# Substitutions in a helical minibinder against a pRiA4b Orf3-like domain

A site made largely of loops, where carboxylates and exposed backbone lie among prolines and aromatic rings, poses a mixed chemical problem: a binder must cover nonpolar surface while compensating polar groups for the water they lose. Here the site belongs to a bacterial plasmid pRiA4b Orf3-like domain-containing protein, and the binder is a 65-residue design with two helices. All structures and outcomes below are computed, and none is measured in an assay.

Target sequence: MPTYYELEVSLYDLQPRIWRRFLIRDTATFAALHEAIQLAFGWESCHLWEFRRPTRGGGPIAGLPNPGFGEETPDAARVKLSAFFGEAERCDYIYDFGDDWRHDVKRVAVHTESKAFQRQLLAGERAAPPEDCGGWPGYERVVEFVETGEDPFGDGDLESWLGDWRPDAFDLAAVKAAFDR

Starting binder sequence: MKKKKEKFRKILLNEAKKKLPKLTYILEELEKIIDKGKGSEIYKIYFEIYKKKYKRYKKLIKKLQ

Co-folded model of the target and the binder:
Amino acid sequence: MPTYYELEVSLYDLQPRIWRRFLIRDTATFAALHEAIQLAFGWESCHLWEFRRPTRGGGPIAGLPNPGFGEETPDAARVKLSAFFGEAERCDYIYDFGDDWRHDVKRVAVHTESKAFQRQLLAGERAAPPEDCGGWPGYERVVEFVETGEDPFGDGDLESWLGDWRPDAFDLAAVKAAFDR
Amino acid sequence: MKKKKEKFRKILLNEAKKKLPKLTYILEELEKIIDKGKGSEIYKIYFEIYKKKYKRYKKLIKKLQ
Repeated sequence: MPTYYELEVSLYDLQPRIWRRFLIRDTATFAALHEAIQLAFGWESCHLWEFRRPTRGGGPIAGLPNPGFGEETPDAARVKLSAFFGEAERCDYIYDFGDDWRHDVKRVAVHTESKAFQRQLLAGERAAPPEDCGGWPGYERVVEFVETGEDPFGDGDLESWLGDWRPDAFDLAAVKAAFDR
Repeated sequence: MKKKKEKFRKILLNEAKKKLPKLTYILEELEKIIDKGKGSEIYKIYFEIYKKKYKRYKKLIKKLQ
């Protein structure tokens, strides 16, 4: 009987909360978890990333193979979720070492199911910050622009760059279409 | 409205200035990987991405000063 982790992934320190909840196979790798998070948040997987233990000094769990970035980070393609989430309930996920999007990744339940699947999106709230918006200050600028029509910094075509993006939008059905497999 | 714009300008300027040393470190480490000639092509792609991000923050700082 396959085992599935129910994970809730939320961005740290943003209010209202931006979060996703999904099922993923316990034998999936951390590389597969990265892909799931990227799909759930609508990001393009175009930046450096890693999973880390949340305790001070706990260190990396898994990430990109990287012989030159100080601490040795286990290759996420070779580390199964069960190797960590079998005993622990939380880790951090950092996407974009420049903009520093930090996420709380929390195992909220464990399921055993007879039907086979790799991952399923269950729920979420709010749009993820637009890719490359500039971290939390850039996010606040974008939200202010959408809510007021004002771009006080005159960074050109913010309206054109954002398109139809809105901070409160989350279309579960549309995201599930790309996410579920 | 004018006070709110100035507050956002100062915050964004401050945060952009903090990002440059981080991006410099990232670019230097990526360059070491690439120079050793043993990294995958993916690290060259990341280098160009973060180089573009670095240039964007430099431009932003110049604009907001």

Each round modifies the reference, meaning the best design so far, which is initially the starting binder. Substitutions always refer to the binder and carry forward only when the variant becomes the reference.

## Round 1: K22E, I45E and K63I

The substitutions replace K22 in helix 1 and I45 and K63 in helix 2, whose contacts are unknown because the starting binder cannot be placed reliably. The variant is likely to bind the target less avidly than the reference. Its placement is also uncertain, leaving no structural explanation.

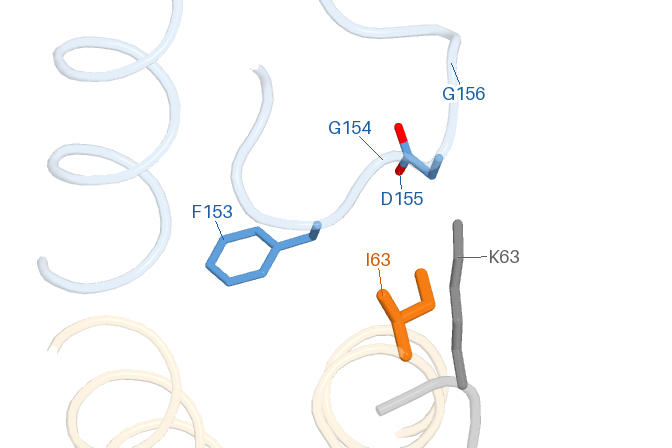
K63I near target F153, G154 and D155, with the old side chain gray, the new one orange and target residues blue. Throughout, dashed lines are the polar contacts of just the one model drawn; a bond that most other predictions lack is treated as absent in the text.

## Round 2: Y50R

Y50R exchanges a helix 2 aromatic ring, with no assignable partners, for a flexible cation. The predicted strength of binding shrinks. The binding mode remains unresolved, so contacts cannot account for the decline.

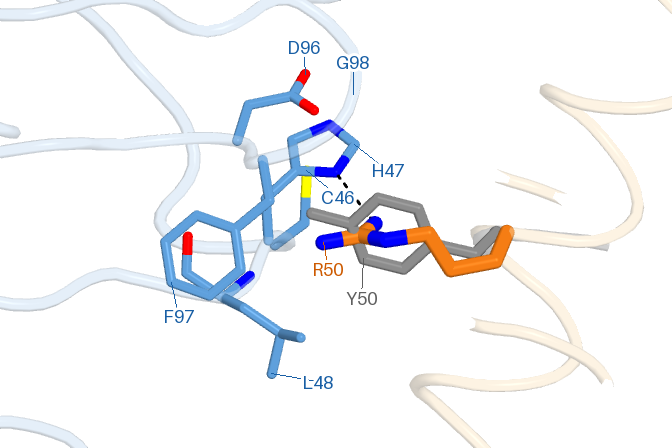
Y50R near target H47, L48, D96 and F97.

## Round 3: L12Y

L12Y places a phenol in helix 1, where the leucine has no defined contacts. Under this variant, interaction with the target is expected to be strongly favoured. The complex now has a well-defined arrangement, with Y12 against target P137 and F153. Aromatic rings pair well with both proline and phenylalanine, so tyrosine plausibly anchors the helix by bridging them. L12Y is carried forward in the new reference.

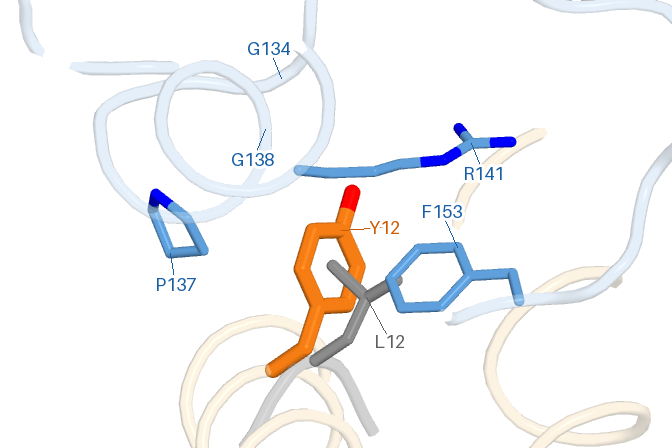
L12Y near target P137, G138, R141 and F153.

## Round 4: K19Y, Y43N and R56H

In helix 1, K19 hydrogen-bonds to the target G98 backbone and pairs with target D99. In helix 2, Y43 bonds to the target P65 backbone and R56 grazes target D132. The variant is likely to bind far less avidly than the reference. It can no longer be placed reliably. Removing cations near aspartates and shortening a hydrogen-bond donor may both contribute.

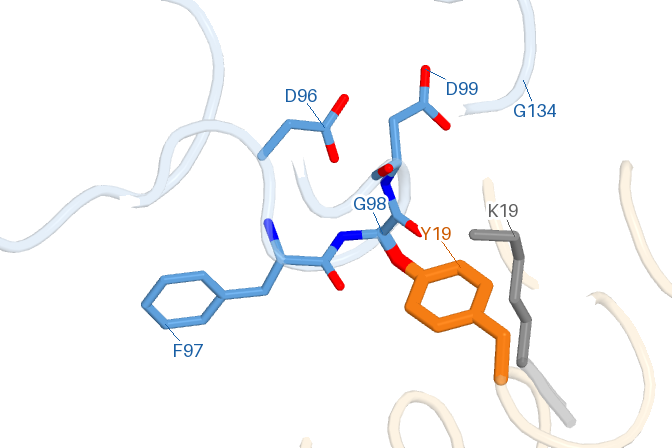
K19Y near target F97, G98 and D99.

## Round 5: E15R

E15R reverses the charge of a helix 1 residue lying against target W136 and P137. The computed strength of binding shrinks sharply. No dependable binding mode remains. Arginine may be too bulky here, or may repel the binder's own nearby lysines.

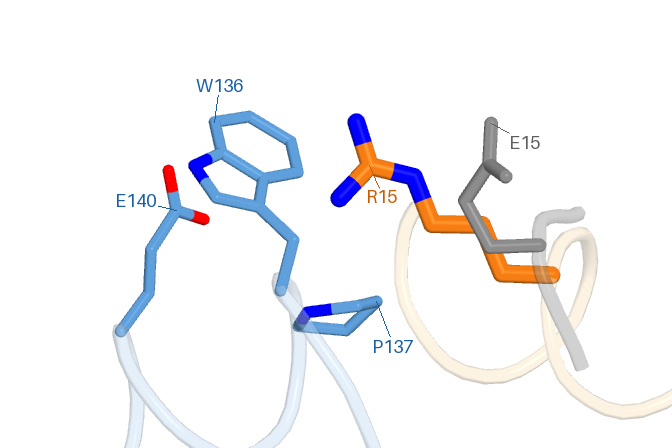
E15R near target W136, P137 and E140.

## Round 6: R9M, Y57W and L64V

R9 in helix 1 brushes target P152 and F153. In helix 2, Y57 hydrogen-bonds to target D99 and the G134 backbone, and binder L64 rests on target F153. Interaction with the target is expected to be disfavoured. Both M9 and V64 contact F153, but W57 only skims G134. Binder Y50 gains a bond to target H47, while binder K53 and L60 lose packing. The missing tyrosine hydrogen bonds are a plausible cause, although the substitutions are not separated.

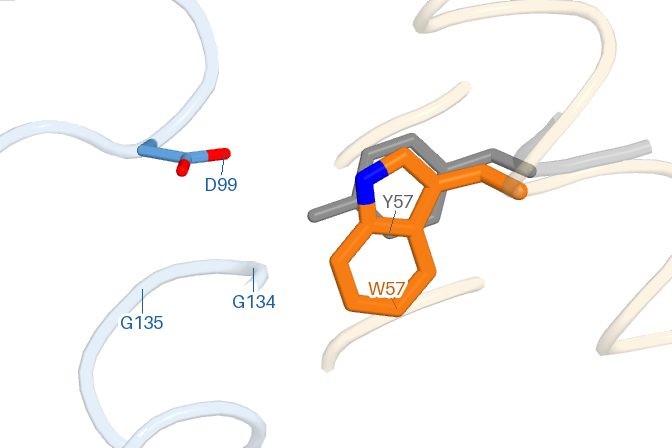
Y57W near target D99, G134 and G135.

## Round 7: Y25R, K38E and Y43N

Y25 in helix 1 lies against target F69 and bonds to its backbone, K38 in the loop grazes target P67, and Y43 bonds to the target P65 backbone. The variant is likely to bind much less avidly than the reference. None of the new residues holds a stable contact, and binder I33 leaves target N66 and F69. Together, the changes probably loosen the hold on this target loop.

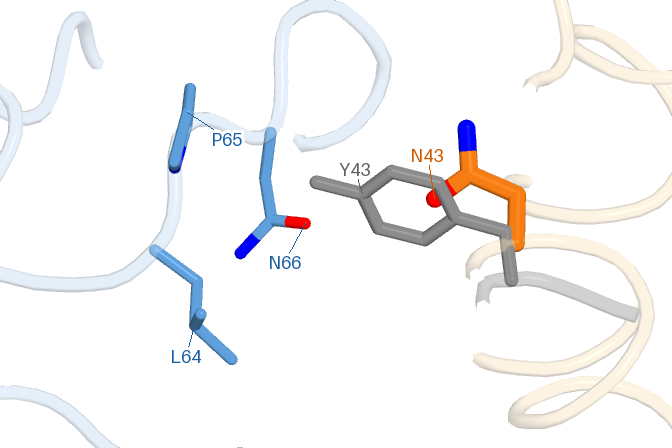
Y43N near target L64, P65 and N66.

## Round 8: Y46F

Y46F removes the hydroxyl from a helix 2 ring seated against target C46, H47, L48 and L64. The predicted strength of binding persists. Phenylalanine keeps the same partners, and binder Y50 gains a hydrogen bond to target H47. The ring appears to matter more than its hydroxyl. The reference retains tyrosine.

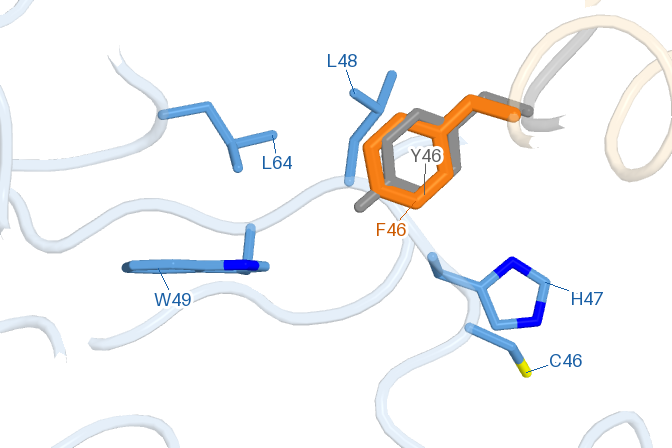
Y46F near target C46, H47, L48 and L64.

## Round 9: E29D

E29D shortens a helix 1 side chain that lies along target G68 and F69. Under this variant, interaction is predicted to be strongly disfavoured. D29 reaches only F69, which binder L30 no longer contacts, while binder K53 gains packing against target G98. Because charge is conserved, the loss probably reflects reduced reach or aspartate's lower helix propensity.

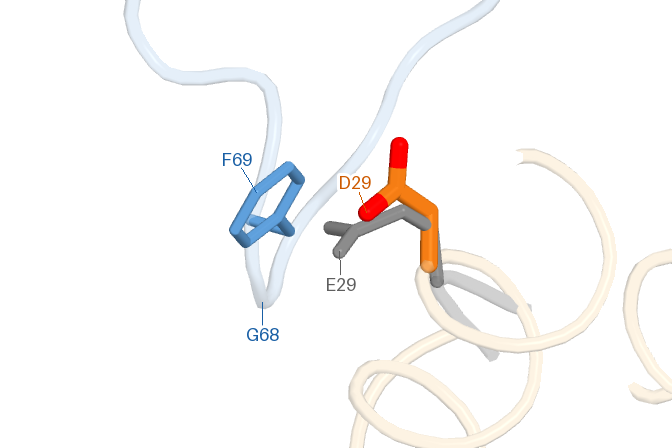
E29D near target G68 and F69.

## Round 10: K4N

K4N replaces a lysine early in helix 1 that forms a salt bridge with target E144. The variant is likely to bind about as well as the reference, which is retained. N4 makes only marginal contact with E144, and binder I33 shifts from target N66 and F69 to G68. The salt bridge may be too exposed to water to contribute much.

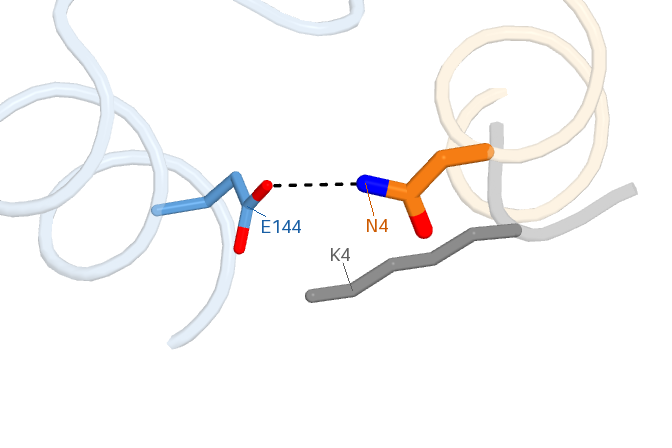
K4N near target E144.

## Round 11: K22Y, I49R and R56A

K22 in helix 1 pairs with target D100, while in helix 2, I49 rests on target C46 and R56 brushes target D132. For this variant, the modelled strength of binding shrinks. Y22 meets target F97, R49 keeps C46 and adds salt bridges to target E44 and D132, and A56 has no lasting contact. The new interactions apparently fail to offset the cost of the combined changes.

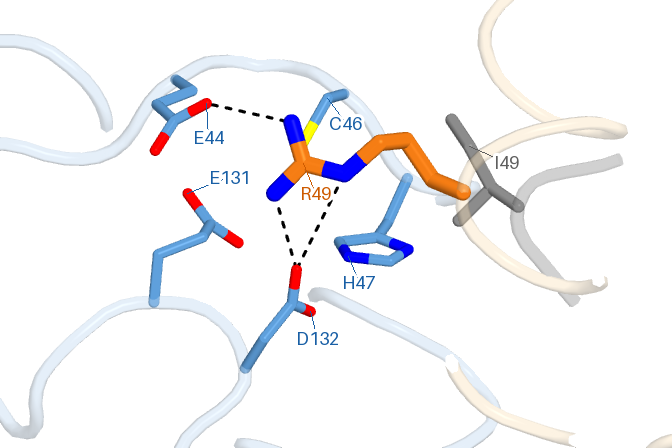
I49R near target E44, C46 and D132.

## Round 12: Y43Q

Y43Q substitutes an amide for the helix 2 phenol that bonds to the target P65 backbone. Interaction with the target is expected to be heavily disfavoured. Q43 merely grazes target P65 and P67, and binder Y46 loses contact with target C46. Tyrosine's rigid reach seems necessary for the hydrogen bond, consistent with both earlier variants containing Y43N.

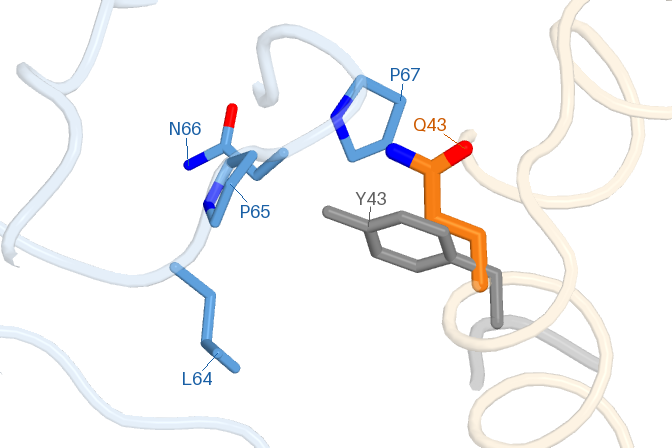
Y43Q near target P65, N66 and P67.

## Round 13: F8H, K19R and L64Y

F8 in helix 1 lies against target E140 and P152, K19 engages target G98 and D99, and binder L64 touches target F153. The variant is likely to bind far less avidly than the reference. H8 contacts target E144 and P152, R19 trades the lysine's polar interactions for D99 packing and a bond to the target G134 backbone, and Y64 adds a bond to the F153 backbone. A more polar ring or the lost salt bridge could be responsible, but neither is tested alone.

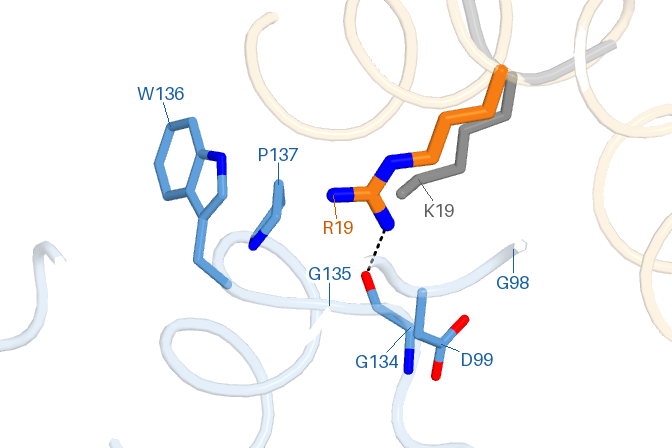
K19R near target G98, D99 and G134.

## Round 14: K5M, R9M and E29F

Along helix 1, K5 rests on target P152, R9 skims target P152 and F153, and E29 contacts target G68 and F69. The predicted strength of binding falls steeply. The variant has no trustworthy placement, so contacts do not reveal which hydrophobic replacement is costly.

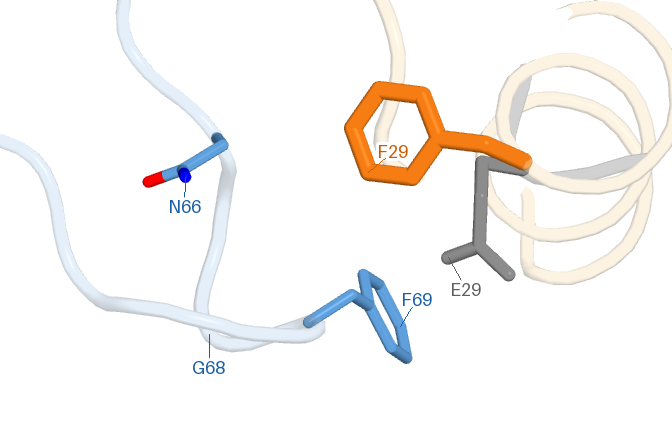
E29F near target N66, G68 and F69.

## Round 15: Y12R, Y46H and K53N

Y12 bridges target P137 and F153, Y46 sits on the patch around target H47, and K53 in helix 2 forms salt bridges with target D96, D99 and D132. Under this variant, interaction is expected to be greatly disfavoured. The binder adopts a different pose, with R12 at target L48 and L64 to N66, H46 on target W136, and N53 bonded to target F97 and D100. Losing aromatic packing and charge pairing together probably undoes the original arrangement.

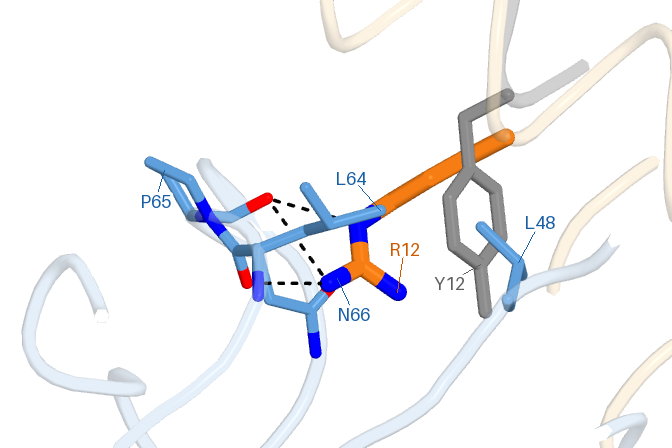
Y12R near target L48, L64, P65 and N66, with the old binder superimposed on the new pose.

## Round 16: R9E

R9E reverses the charge of a helix 1 residue in light contact with target P152 and F153. The variant is likely to bind much less avidly than the reference. E9 settles against F153, binder L60 loses that ring, and binder Y50 gains a bond to target H47. These modest shifts hardly explain the outcome, though repulsion from the target loop bearing E150, D151 and D155 might.

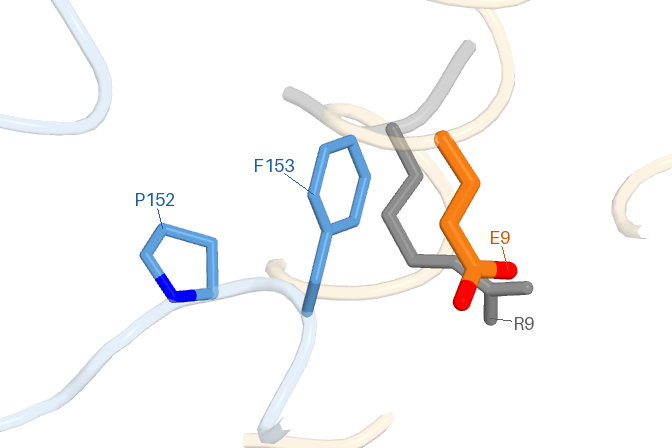
R9E near target P152 and F153.

## Round 17: K38I, I49N and L60Y

K38 in the loop brushes target P67, while I49 and L60 in helix 2 lie against target C46 and F153, respectively. For this variant, the computed strength of binding grows substantially. I38 makes no persistent contact, N49 hydrogen-bonds to the C46 backbone, and Y60 contacts target R141 and F153 while bonding to R141 and D155. Binder R9 also gains a bond to the target P152 backbone, and binder K4 and I11 gain packing. The added hydrogen bonds plausibly help, but no substitution can be credited individually. All three enter the new reference.

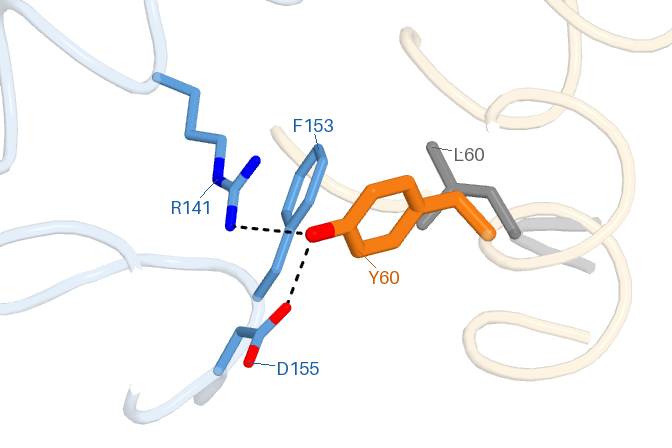
L60Y near target R141, F153 and D155.

## Round 18: Y46F

Y46F is now made in the updated reference, where Y46 still contacts target C46, H47, L48 and L64. Interaction with the target is expected to be essentially unaffected. F46 preserves those contacts, while binder K19 gains packing against target G98 and binder L30 leaves target L48. The hydroxyl again appears dispensable, and the reference is unchanged.

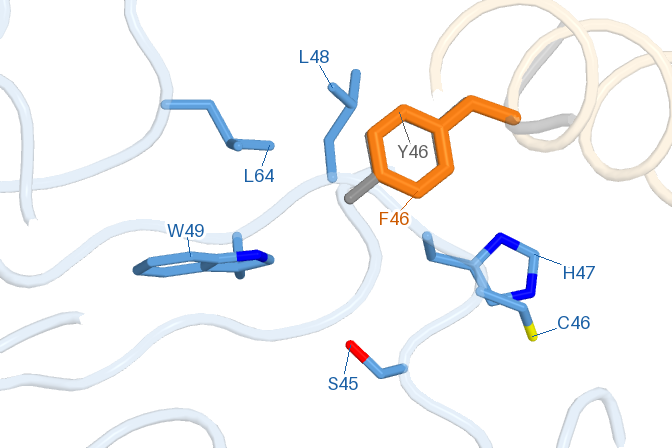
Y46F near target C46, H47, L48 and L64.

## The final design: L12Y, K38I, I49N and L60Y

The best design is the round 17 variant, which has a confidently modelled interface and is predicted to bind far more strongly than the starting binder.

Final binder sequence: MKKKKEKFRKIYLNEAKKKLPKLTYILEELEKIIDKGIGSEIYKIYFENYKKKYKRYKKYIKKLQ

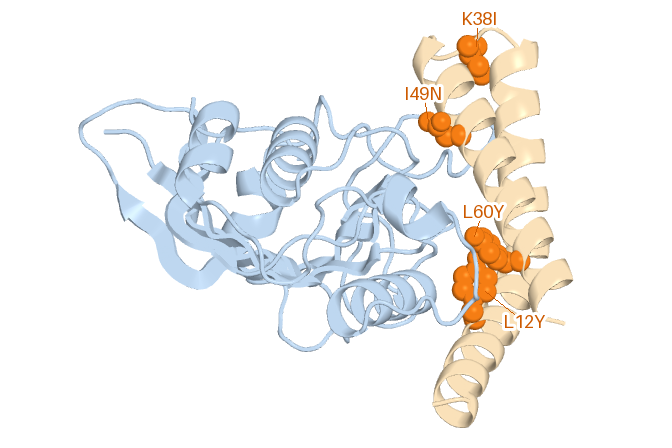
The final complex, with the target pale blue, the binder pale orange and side chains that differ from the start as orange spheres.

## What the target wants from a binder

The predictions favour aromatic rings on the target's nonpolar patches, combined with hydrogen bonds to its loop backbones. Single substitutions give the clearest support to binder Y12, against target P137 and F153, and binder Y43, reaching the target P65 backbone. They also favour glutamate over arginine at binder position 15, glutamate over aspartate at 29, and arginine over glutamate at 9. Position 46 accepts tyrosine or phenylalanine, and position 4 tolerates asparagine.

In the final model, binder Y50, which is preferred to arginine, links target H47 and L48 with D96 and F97. Binder K19, K53, R56 and Y57 engage the acidic region around target D99 and D132, while binder F8 covers target P152. These residues, like binder N49 and Y60, are supported only by contacts and combined substitutions.

The predictions argue against replacing interface tyrosines with amides or arginine, shortening binder E29, or reversing charge at binder positions 9 and 15. Although the site is acidic, they favour cations placed near particular carboxylates over a general increase in positive charge.